Shaping an antibody interface against a halobacterial DUF2267 protein

An aspartate sits among valines on one helix of the DUF2267 domain-containing protein from Halobacteria, placing a charged hydrogen-bond acceptor beside a nonpolar patch. This surface formed part of the site for a designed antibody Fv. Every structure here was computed, and every effect on binding was judged from a prediction of the interface, not from a measurement.

Target sequence: MERESILDGIQRRATFDSRWEAERAVLATLRTLGEYVSEKQVDKLATRLPPQFGDALTERSGRSPRSYSVDGFVVRVAQREGHDVSTTEALVHVRATLATLADLDLQVELAEVRKQLPEEFETLFGTQGLRAE

Starting design: VH: EVQLVQSGAEVKKPGSSVKVSCKASGYTSRIYVIHWVRQAPGQGLEWIGYIIPYFGFTKYAQKFQGRVTLTSDKSTSTAYMELSSLRSEDTAVYYCARLEHYLDAIAVWGQGTTVTVSS VL: DIQMTQSPSSLSASVGDRVTITCRASEHIYDKLSWYQQKPGKVPKLLIYNADNLYEGVPSRFSGSGSGTDFTLTISSLQPEDVATYYCQHNLVFSHTFGQGTRLEIK

Co-folded model of the target and the binder:
Amino acid sequence: MERESILDGIQRRATFDSRWEAERAVLATLRTLGEYVSEKQVDKLATRLPPQFGDALTERSGRSPRSYSVDGFVVRVAQREGHDVSTTEALVHVRATLATLADLDLQVELAEVRKQLPEEFETLFGTQGLRAE
Amino acid sequence: EVQLVQSGAEVKKPGSSVKVSCKASGYTSRIYVIHWVRQAPGQGLEWIGYIIPYFGFTKYAQKFQGRVTLTSDKSTSTAYMELSSLRSEDTAVYYCARLEHYLDAIAVWGQGTTVTVSS
Amino acid sequence: DIQMTQSPSSLSASVGDRVTITCRASEHIYDKLSWYQQKPGKVPKLLIYNADNLYEGVPSRFSGSGSGTDFTLTISSLQPEDVATYYCQHNLVFSHTFGQGTRLEIK
């Protein structure tokens, strides 16, 4: 799949001041996600992504996350985005990224990822309240 | 300048419901969070929950789960809090408040709505 | 839900005193803590966000510190207009509970 299709999809679902902000949101989400998911499933998902995004997903593979809470996940994404991104913005960015990947024919891979996450993480995979453009 | 204007005071019987409105004015930001907070007479602030109106996303404090419903009407920039099965201990001033995402903190408060629950 | 415990519940101090109020979270909340001032009959007012950032228009005698579970609000030199109740609030993504409050009075 194309890098531009992912960035277009996220920009339709969330508000960004620039394409660079959208890219940082995707990279931060994927880097963080790779800490929570098995290396096997990370590798499977990464092969479906553009090289830059696949590399981001695998970068932290095999490491333990700082926190297993869904709050900690979103805080970490905001920290990795940098540029004073708030946790509210990061929550929107995470949900938009996951929804975009699902729409780009990664539903099966994401379902396997969802199974490896604590139940409270389900709130990250819902598409309710995202822009549908 | 953002302002939050709430509906007027209400007197309710135990077992009934109340719905408080909170109209936002002053700008058209896409992402903002409306919190609901109450304060019983002589007591501290108690967080009820929040809604992200643009997305319809809600979260509730555990104490209020099952009794509170937060909604919004984007066309009128109005958020609503409905609290059901009212008891005398629900007598309080109910605030809507806007969390500024760039602060991760509440910066703007509505004027408050007094809800009195009495038999 | 994360519990926020403030200490002390009330305190009296003289004009010019250094005042310290503490807030403890039952779980790690990073730097996601804000402080509010509420005067009688008024709505709360933001003082500090993200543990140590002074909100615009707040006098520089107010400061915040801490991270993780232990946080402090400091008034470097108490003024008469600082008589109020002070609240901490954690601001994690999915819950935002308040401390019970600290009532501050002038001796």
């Amino acid at each position: 799949m194309e890098r531009e299709s992912i960035l277009d999809g996220i920009q339709r679902r969330a508000t960004f001041d620039s394409r660079w902000e959208a890219e940082r949101a995707v990279l931060a989400t994927l880097r963080t996600l790779g800490e929570y998911v098995s290396e096997k499933q990370v590798d499977k998902l990464a092969t479906r992504l553009p090289p830059q995004f696949g590399d981001a997903l695998t970068e932290r593979s095999g490491r333990s996350p700082r926190s297993y809470s869904v709050d900690g996940f979103v805080v970490r994404v905001a920290q990795r985005e940098g540029h004073d991104v708030s946790t509210t913005e990061a929550l929107v960015h995470v949900r938009a990224t996951l929804a975009t990947l699902a729409d780009l024919d990664l539903q099966v891979e994401l379902a396997e990822v969802r199974k490896q996450l604590p139940e409270e993480f389900e709130t990250l995979f819902g598409t309710q309240g995202l822009r549908a453009e | 300048e953002v302002q939050l204007v709430q509906s007027g005071a209400e007197v309710k019987k135990p077992g009934s419901s109340v719905k408080v409105s909170c109209k936002a004015s002053g700008y058209t930001s896409r992402i903002y969070v409306i919190h609901w907070v109450r304060q019983a007479p002589g007591q501290g602030l108690e967080w009820i929950g929040y809604i992200i109106p643009y997305f319809g996303f809600t979260k509730y404090a555990q104490k209020f789960q099952g009794r509170v419903t937060l909604t919004s009407d984007k066309s009128t920039s109005t958020a609503y809090m409905e609290l059901s099965s009212l008891r005398s201990e629900d007598t309080a001033v109910y605030y809507c408040a806007r969390l500024e995402h760039y602060l991760d903190a509440i910066a703007v408060w509505g004027q408050g709505t007094t809800v009195t629950v009495s038999s | 839900d994360i519990q926020m415990t403030q200490s002390p519940s009330s305190l009296s101090a003289s004009v010019g005193d250094r005042v310290t109020i503490t807030c403890r979270a039952s779980e790690h909340i990073y730097d996601k803590l804000s402080w509010y001032q509420q005067k009688p009959g008024k709505v709360p007012k933001l003082l500090i966000y993200n543990a140590d950032n002074l909100y615009e228009g707040v006098p520089s005698r107010f400061s915040g510190s801490g991270s993780g579970t232990d946080f402090t609000l400091t008034i470097s030199s108490l003024q008469p207009e600082d008589v109020a109740t002070y609240y901490c609030q954690h601001n994690l993504v999915f819950s935002h509970t308040f401390g019970q409050g600290t009532r501050l009075e002038i001796k």

Numbering runs sequentially along each chain. Antibody residues are marked VH or VL, and all others belong to the target. At the start, the aspartate, D71, hydrogen-bonded to the backbones of VL V93 and VL F94, while VH F55 and VH F57 lay against target V92 and L91, respectively. Each candidate was made from, and compared with, the best design so far, called the template.

Candidate 1 changed D to N at VH position 104 and F to H at VL position 94, and was predicted to weaken binding greatly. VH D104 had hydrogen-bonded to target T87, and VL F94 had nestled among V70, D71, V74, L91 and T123. A more polar ring may have suited that patch poorly, but no reliable model of the complex emerged.

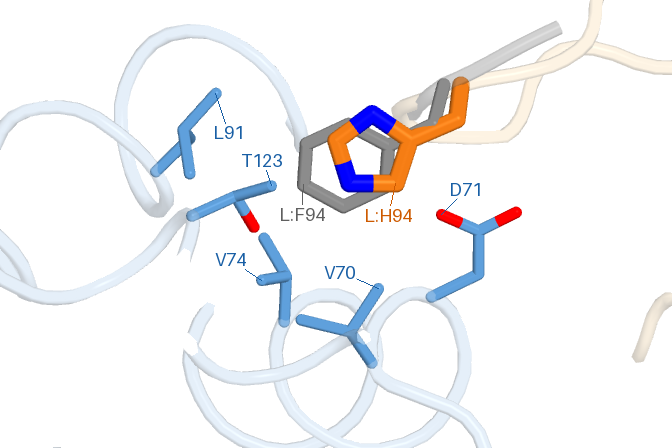
VL F to H at position 94 near target V70, D71, V74 and L91, with the old side chain gray, the new one orange and target residues blue. Only one of the repeated predictions is pictured each time, with dashes for its possible hydrogen bonds; the discussion ignores those that don't recur across predictions.

Candidate 2 changed I to Y at VH position 31 and Y to R at VH position 54, and its predicted affinity was higher. The isoleucine had only grazed target T88 and V92, whereas VH Y31 packed against E89 and V92 and hydrogen-bonded to the backbone of A14. VH position 54 traded packing against target R131 for a hydrogen bond to T15. Either gain could have contributed, and both mutations entered the template.

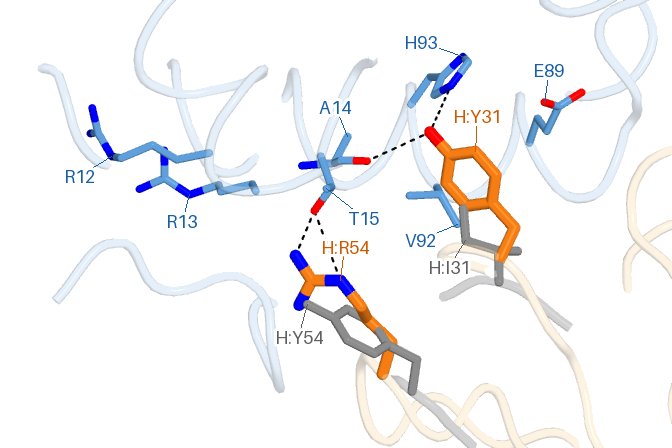
VH I to Y at position 31 and Y to R at position 54, with target A14, T15, E89 and V92.

Candidate 3, with F to Y at VH position 55 and H to K at VH position 101, was expected to hurt binding. VH Y55 gained a hydrogen bond to the backbone of target T15 but left L130. VH K101 formed a salt bridge with E89 but lacked the histidine's backbone hydrogen bond with S86 and its packing against T88. The new polar contacts apparently did not repay the losses.

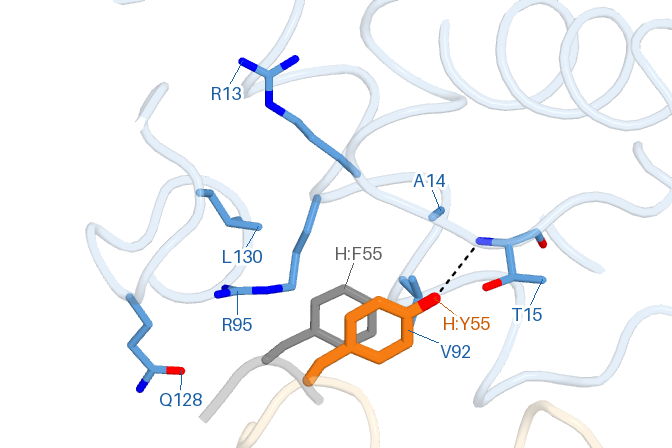
VH F to Y at position 55, with target T15, V92 and L130.

In candidate 4, L to N at VL position 92 and F to R at VL position 94 lowered predicted affinity. VL N92 still rested against target D71. VL R94 made salt bridges with D71 and E120 but gave up V74, L91 and T123, and VH R54 lost its bond to T15. Pairing charges may not have covered the cost of stripping water from them.

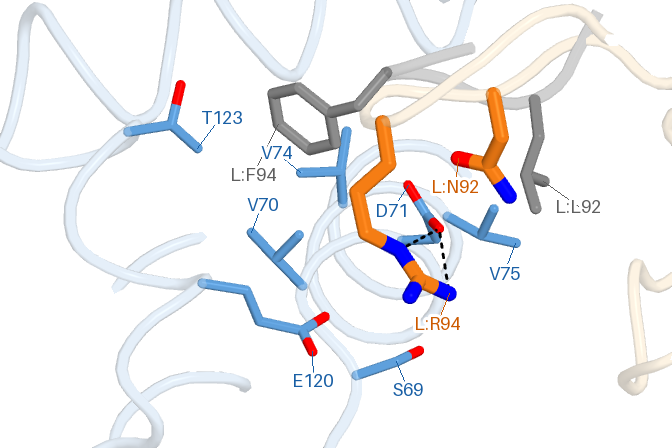
VL L to N at position 92 and F to R at position 94, with target V70, D71 and E120.

Candidate 5 paired F to Y at VH position 55 with H to R at VL position 96 and was predicted to weaken binding. VH Y55 exchanged target L130 for G129, while VL R96 merely brushed T88 from a position that had made no lasting contact. Hydrogen bonds from VH R30 to T15 and VH H101 to S86 disappeared, which may explain the decline.

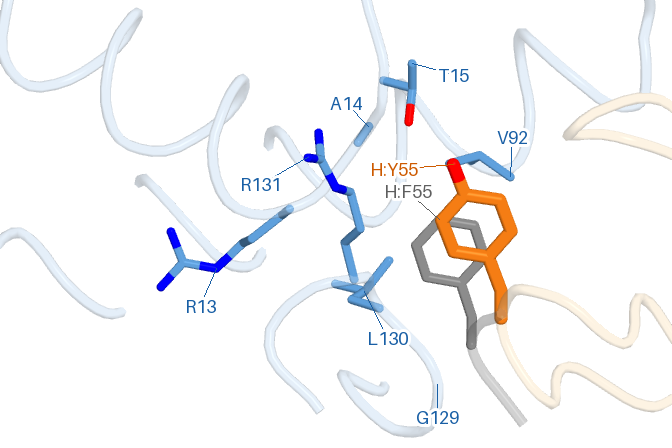
VH F to Y at position 55, with target V92, G129 and L130.

Candidate 6 combined V to G at VH position 33 with F to Y at VH position 55, and predicted affinity was much lower. Glycine removed a faint contact with target T88, and VH Y55 left L130 while forming a backbone hydrogen bond with G129. Elsewhere, VH R54 lost its bond to T15 and VL F94 lost V74. Glycine may have loosened its loop, since the local contacts hardly explained so large a drop.

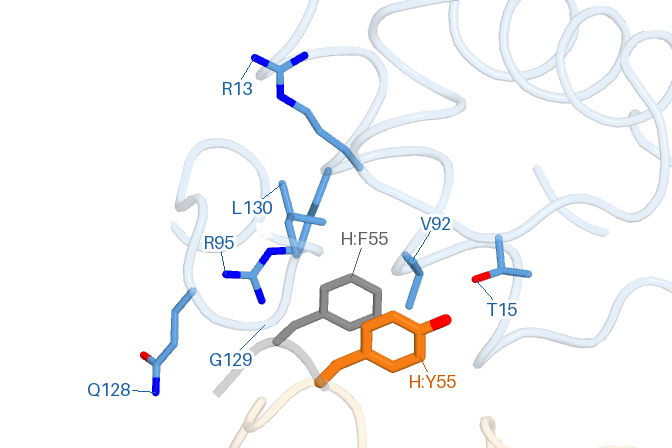
VH F to Y at position 55, with target V92, R95, G129 and L130.

Candidate 7 changed D to N at VH position 104 and Y to S at VL position 30, which was expected to hurt. VH D104 had hydrogen-bonded to both the backbone and side chain of target T87, which the neutral amide scarcely reached. The serine seemed too short to cover G72 and V75 as VL Y30 had. Either loss could have mattered.

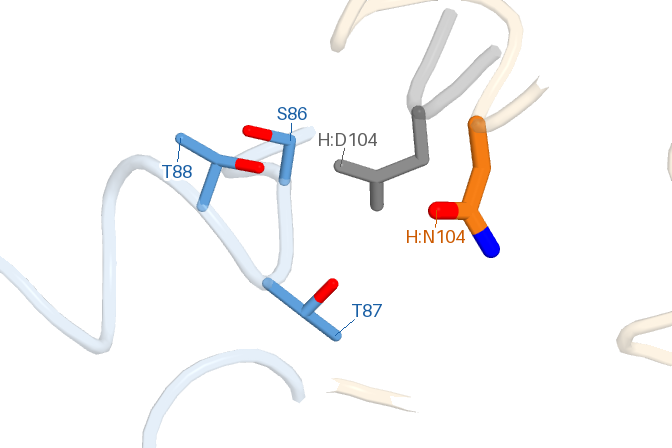
VH D to N at position 104, with target S86, T87 and T88.

For candidate 8, Y to G at VH position 31 and F to V at VH position 55 were predicted to weaken binding sharply. Both rings had leaned on target V92, with VH Y31 also reaching E89 and VH F55 reaching L130. The antibody could not be placed with confidence, perhaps because so much packing surface vanished at once.

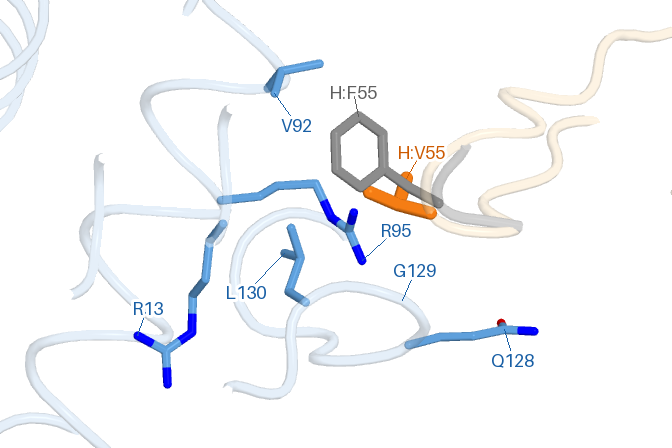
VH F to V at position 55, laid onto the template's pose, with target V92, G129 and L130.

Candidate 9 carried Y to D at VH position 31 and G to S at VH position 56, and had lower predicted affinity. VH D31 only skimmed target T15 and V92, and VH S56, like the glycine, made no persistent contact. A short acid was probably a poor substitute for a ring beside the acidic E89, even though VH R30 gained a salt bridge to that residue.

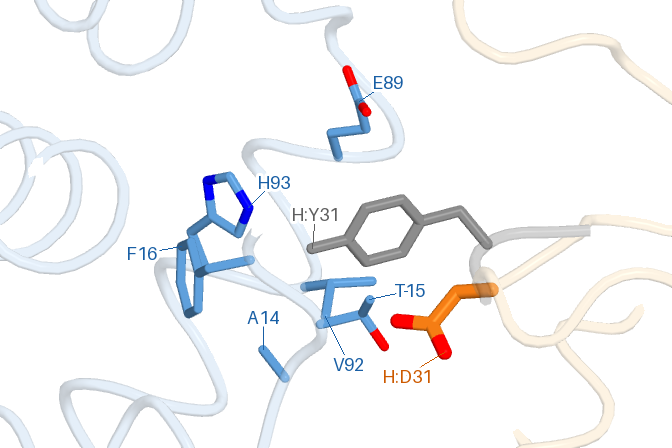
VH Y to D at position 31, with target T15, E89 and V92.

Candidate 10 changed F to E at VH position 57 and V to H at VL position 93, and was expected to hurt severely. VH F57 had lain against target L91 and R95, and VL V93 against D71, V74, T87 and L91. No dependable binding arrangement was found. Replacing two nonpolar neighbours of L91 with polar groups was a plausible cause.

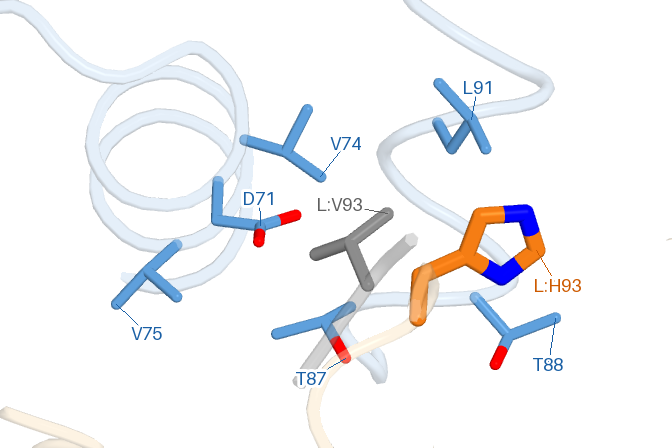
VL V to H at position 93, with target D71, V74, T87 and L91.

In candidate 11, Y to L at VH position 31 and F to Y at VH position 55 left predicted affinity about the same. VH L31 packed against target T88 and E89 without the tyrosine's hydrogen bond, and VH Y55 met V92 and G129. Tyrosine at VH position 55 was therefore tolerable in at least one setting, a warning against blaming it alone for earlier declines. Neither mutation was kept.

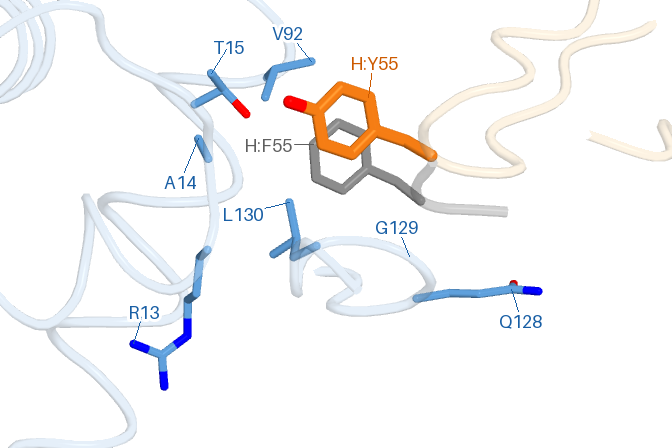
VH F to Y at position 55, with target T15, V92 and G129.

Candidate 12 changed R to K at VH position 30 and F to L at VL position 94, and was predicted to strengthen binding. VH K30 still touched target T15 but lacked the arginine's hydrogen bond there and its salt bridge to D17. VL L94 kept the backbone bond to D71 and packed against V70 and E120, giving up V74, L91 and T123. Meanwhile, VH Y31 shifted its hydrogen bond from A14 to T15, and the backbone of VH G56 bonded to Q128. The local losses did not explain the gain, so the interface may have settled better as a whole. Both mutations joined the template.

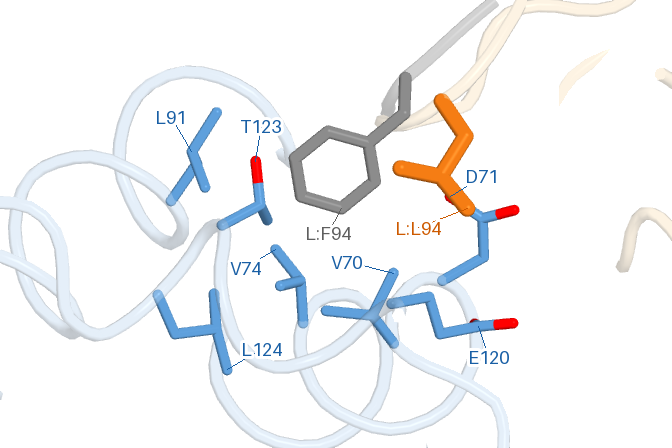
VL F to L at position 94, with target V70, D71, E120 and T123.

Candidate 13, with F to Y at VH position 55 and V to P at VL position 93, had lower predicted affinity. VH Y55 exchanged target G129 and L130 for R131. VL P93 lost contact with L91 and the backbone hydrogen bond to D71. Proline has no backbone amide hydrogen to donate, which probably contributed.

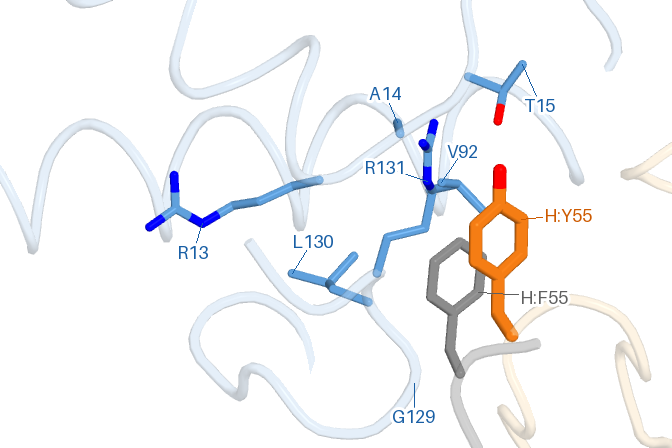
VH F to Y at position 55, with target V92, G129, L130 and R131.

Candidate 14 changed K to Q at VH position 59 and V to L at VL position 93, and was expected to hurt greatly. VH K59 had packed against and hydrogen-bonded to target T123, which the glutamine hardly reached. VL L93 kept the D71 bond but shifted from V74 to V70. The lost lysine contact, the bulkier leucine or both may have been responsible.

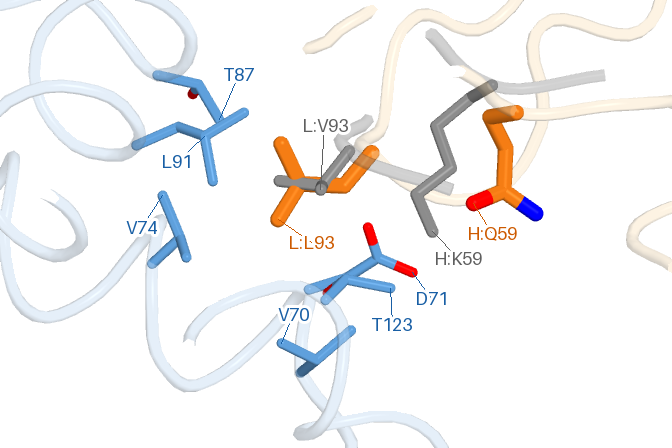
VH K to Q at position 59 and VL V to L at position 93, with target V70, D71, V74 and T123.

In candidate 15, Y to F at VH position 31 and H to Y at VL position 28 were predicted to leave binding essentially unchanged. VH F31 lost the hydrogen bond to target T15 but kept E89 and V92 and added T88, suggesting that packing mattered more than the hydroxyl. Either residue at VL position 28 only grazed R66. The template was retained.

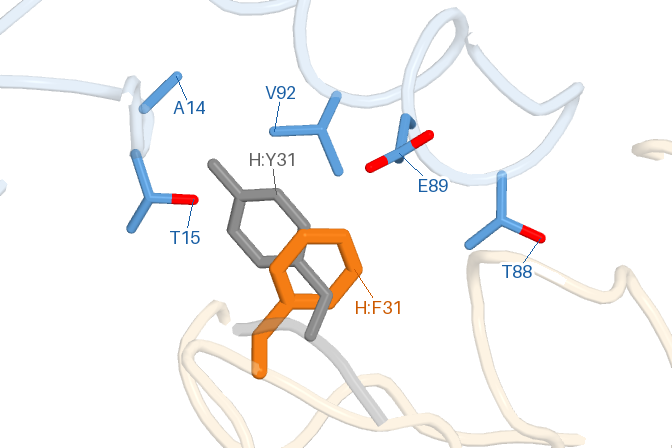
VH Y to F at position 31, with target T15, T88, E89 and V92.

Candidate 16 paired F to N at VH position 55 with Y to L at VL position 30, and predicted affinity fell steeply. VH F55 had covered target V92, G129 and L130, and VL Y30 had covered G72 and V75. Removing a ring from each chain may have undermined both patches, although the model was too uncertain to show new contacts.

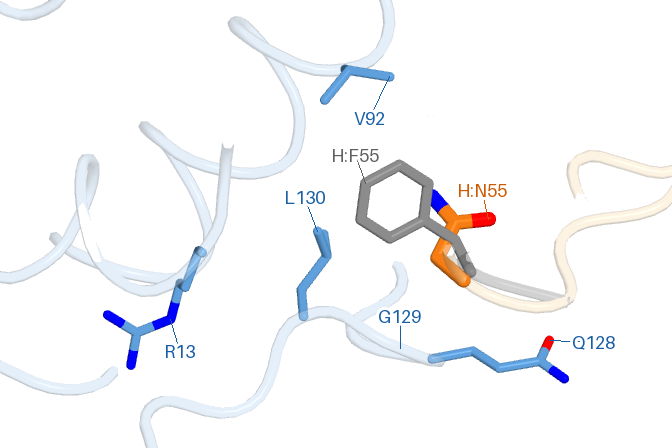
VH F to N at position 55, laid onto the template's pose, with target V92, G129 and L130.

Candidate 17 changed R to Y at VH position 54 and V to E at VL position 93, and was predicted to weaken binding greatly. VH R54 had hydrogen-bonded to target T15, and VL V93 had fitted against V74 and L91. No trustworthy complex resulted. The starting design had accommodated VH Y54, so an acid beside D71 was the likelier cause, though it was not tested alone.

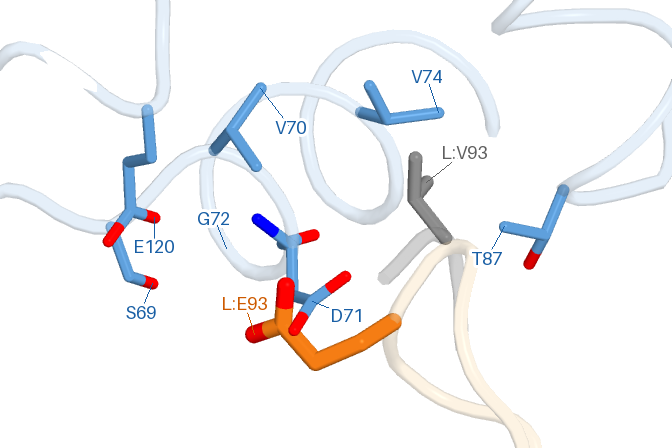
VL V to E at position 93, laid onto the template's pose, with target V70, D71 and V74.

The best design was candidate 12, whose interface was confidently modelled and whose predicted affinity was much higher than at the start. It carried R to K at VH position 30, I to Y at VH position 31, Y to R at VH position 54 and F to L at VL position 94.

Final design: VH: EVQLVQSGAEVKKPGSSVKVSCKASGYTSKYYVIHWVRQAPGQGLEWIGYIIPRFGFTKYAQKFQGRVTLTSDKSTSTAYMELSSLRSEDTAVYYCARLEHYLDAIAVWGQGTTVTVSS VL: DIQMTQSPSSLSASVGDRVTITCRASEHIYDKLSWYQQKPGKVPKLLIYNADNLYEGVPSRFSGSGSGTDFTLTISSLQPEDVATYYCQHNLVLSHTFGQGTRLEIK

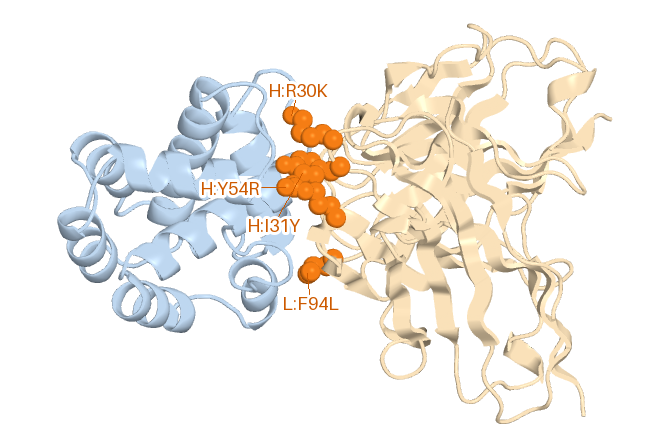
The whole final complex, with the target pale blue, the antibody pale orange and side chains that differ from the start as orange spheres.

The predictions favored a binder that met target D71 with backbone hydrogen bonds from VL positions 93 and 94, and covered the neighbouring valines with nonpolar side chains, VL V93 and VL L94 in the best design. Around L91 and V92, they favored aromatic rings at VH positions 55 and 57 and a large uncharged residue at VH position 31, where designs with tyrosine, phenylalanine or leucine fared comparably. VL Y30 added a ring over G72 and V75.

The favored polar contacts came from VH D104 and VH H101 along target S86 to E89, VH K59 at T123 and VH R54 at T15, with VH K30 alongside. Because mutations came in pairs, these individual preferences remained inferences. The predictions argued against proline or polar side chains at VL position 93, acids at VH positions 31 and 57, shrinking interface residues to glycine or serine, and trading packing for a salt bridge.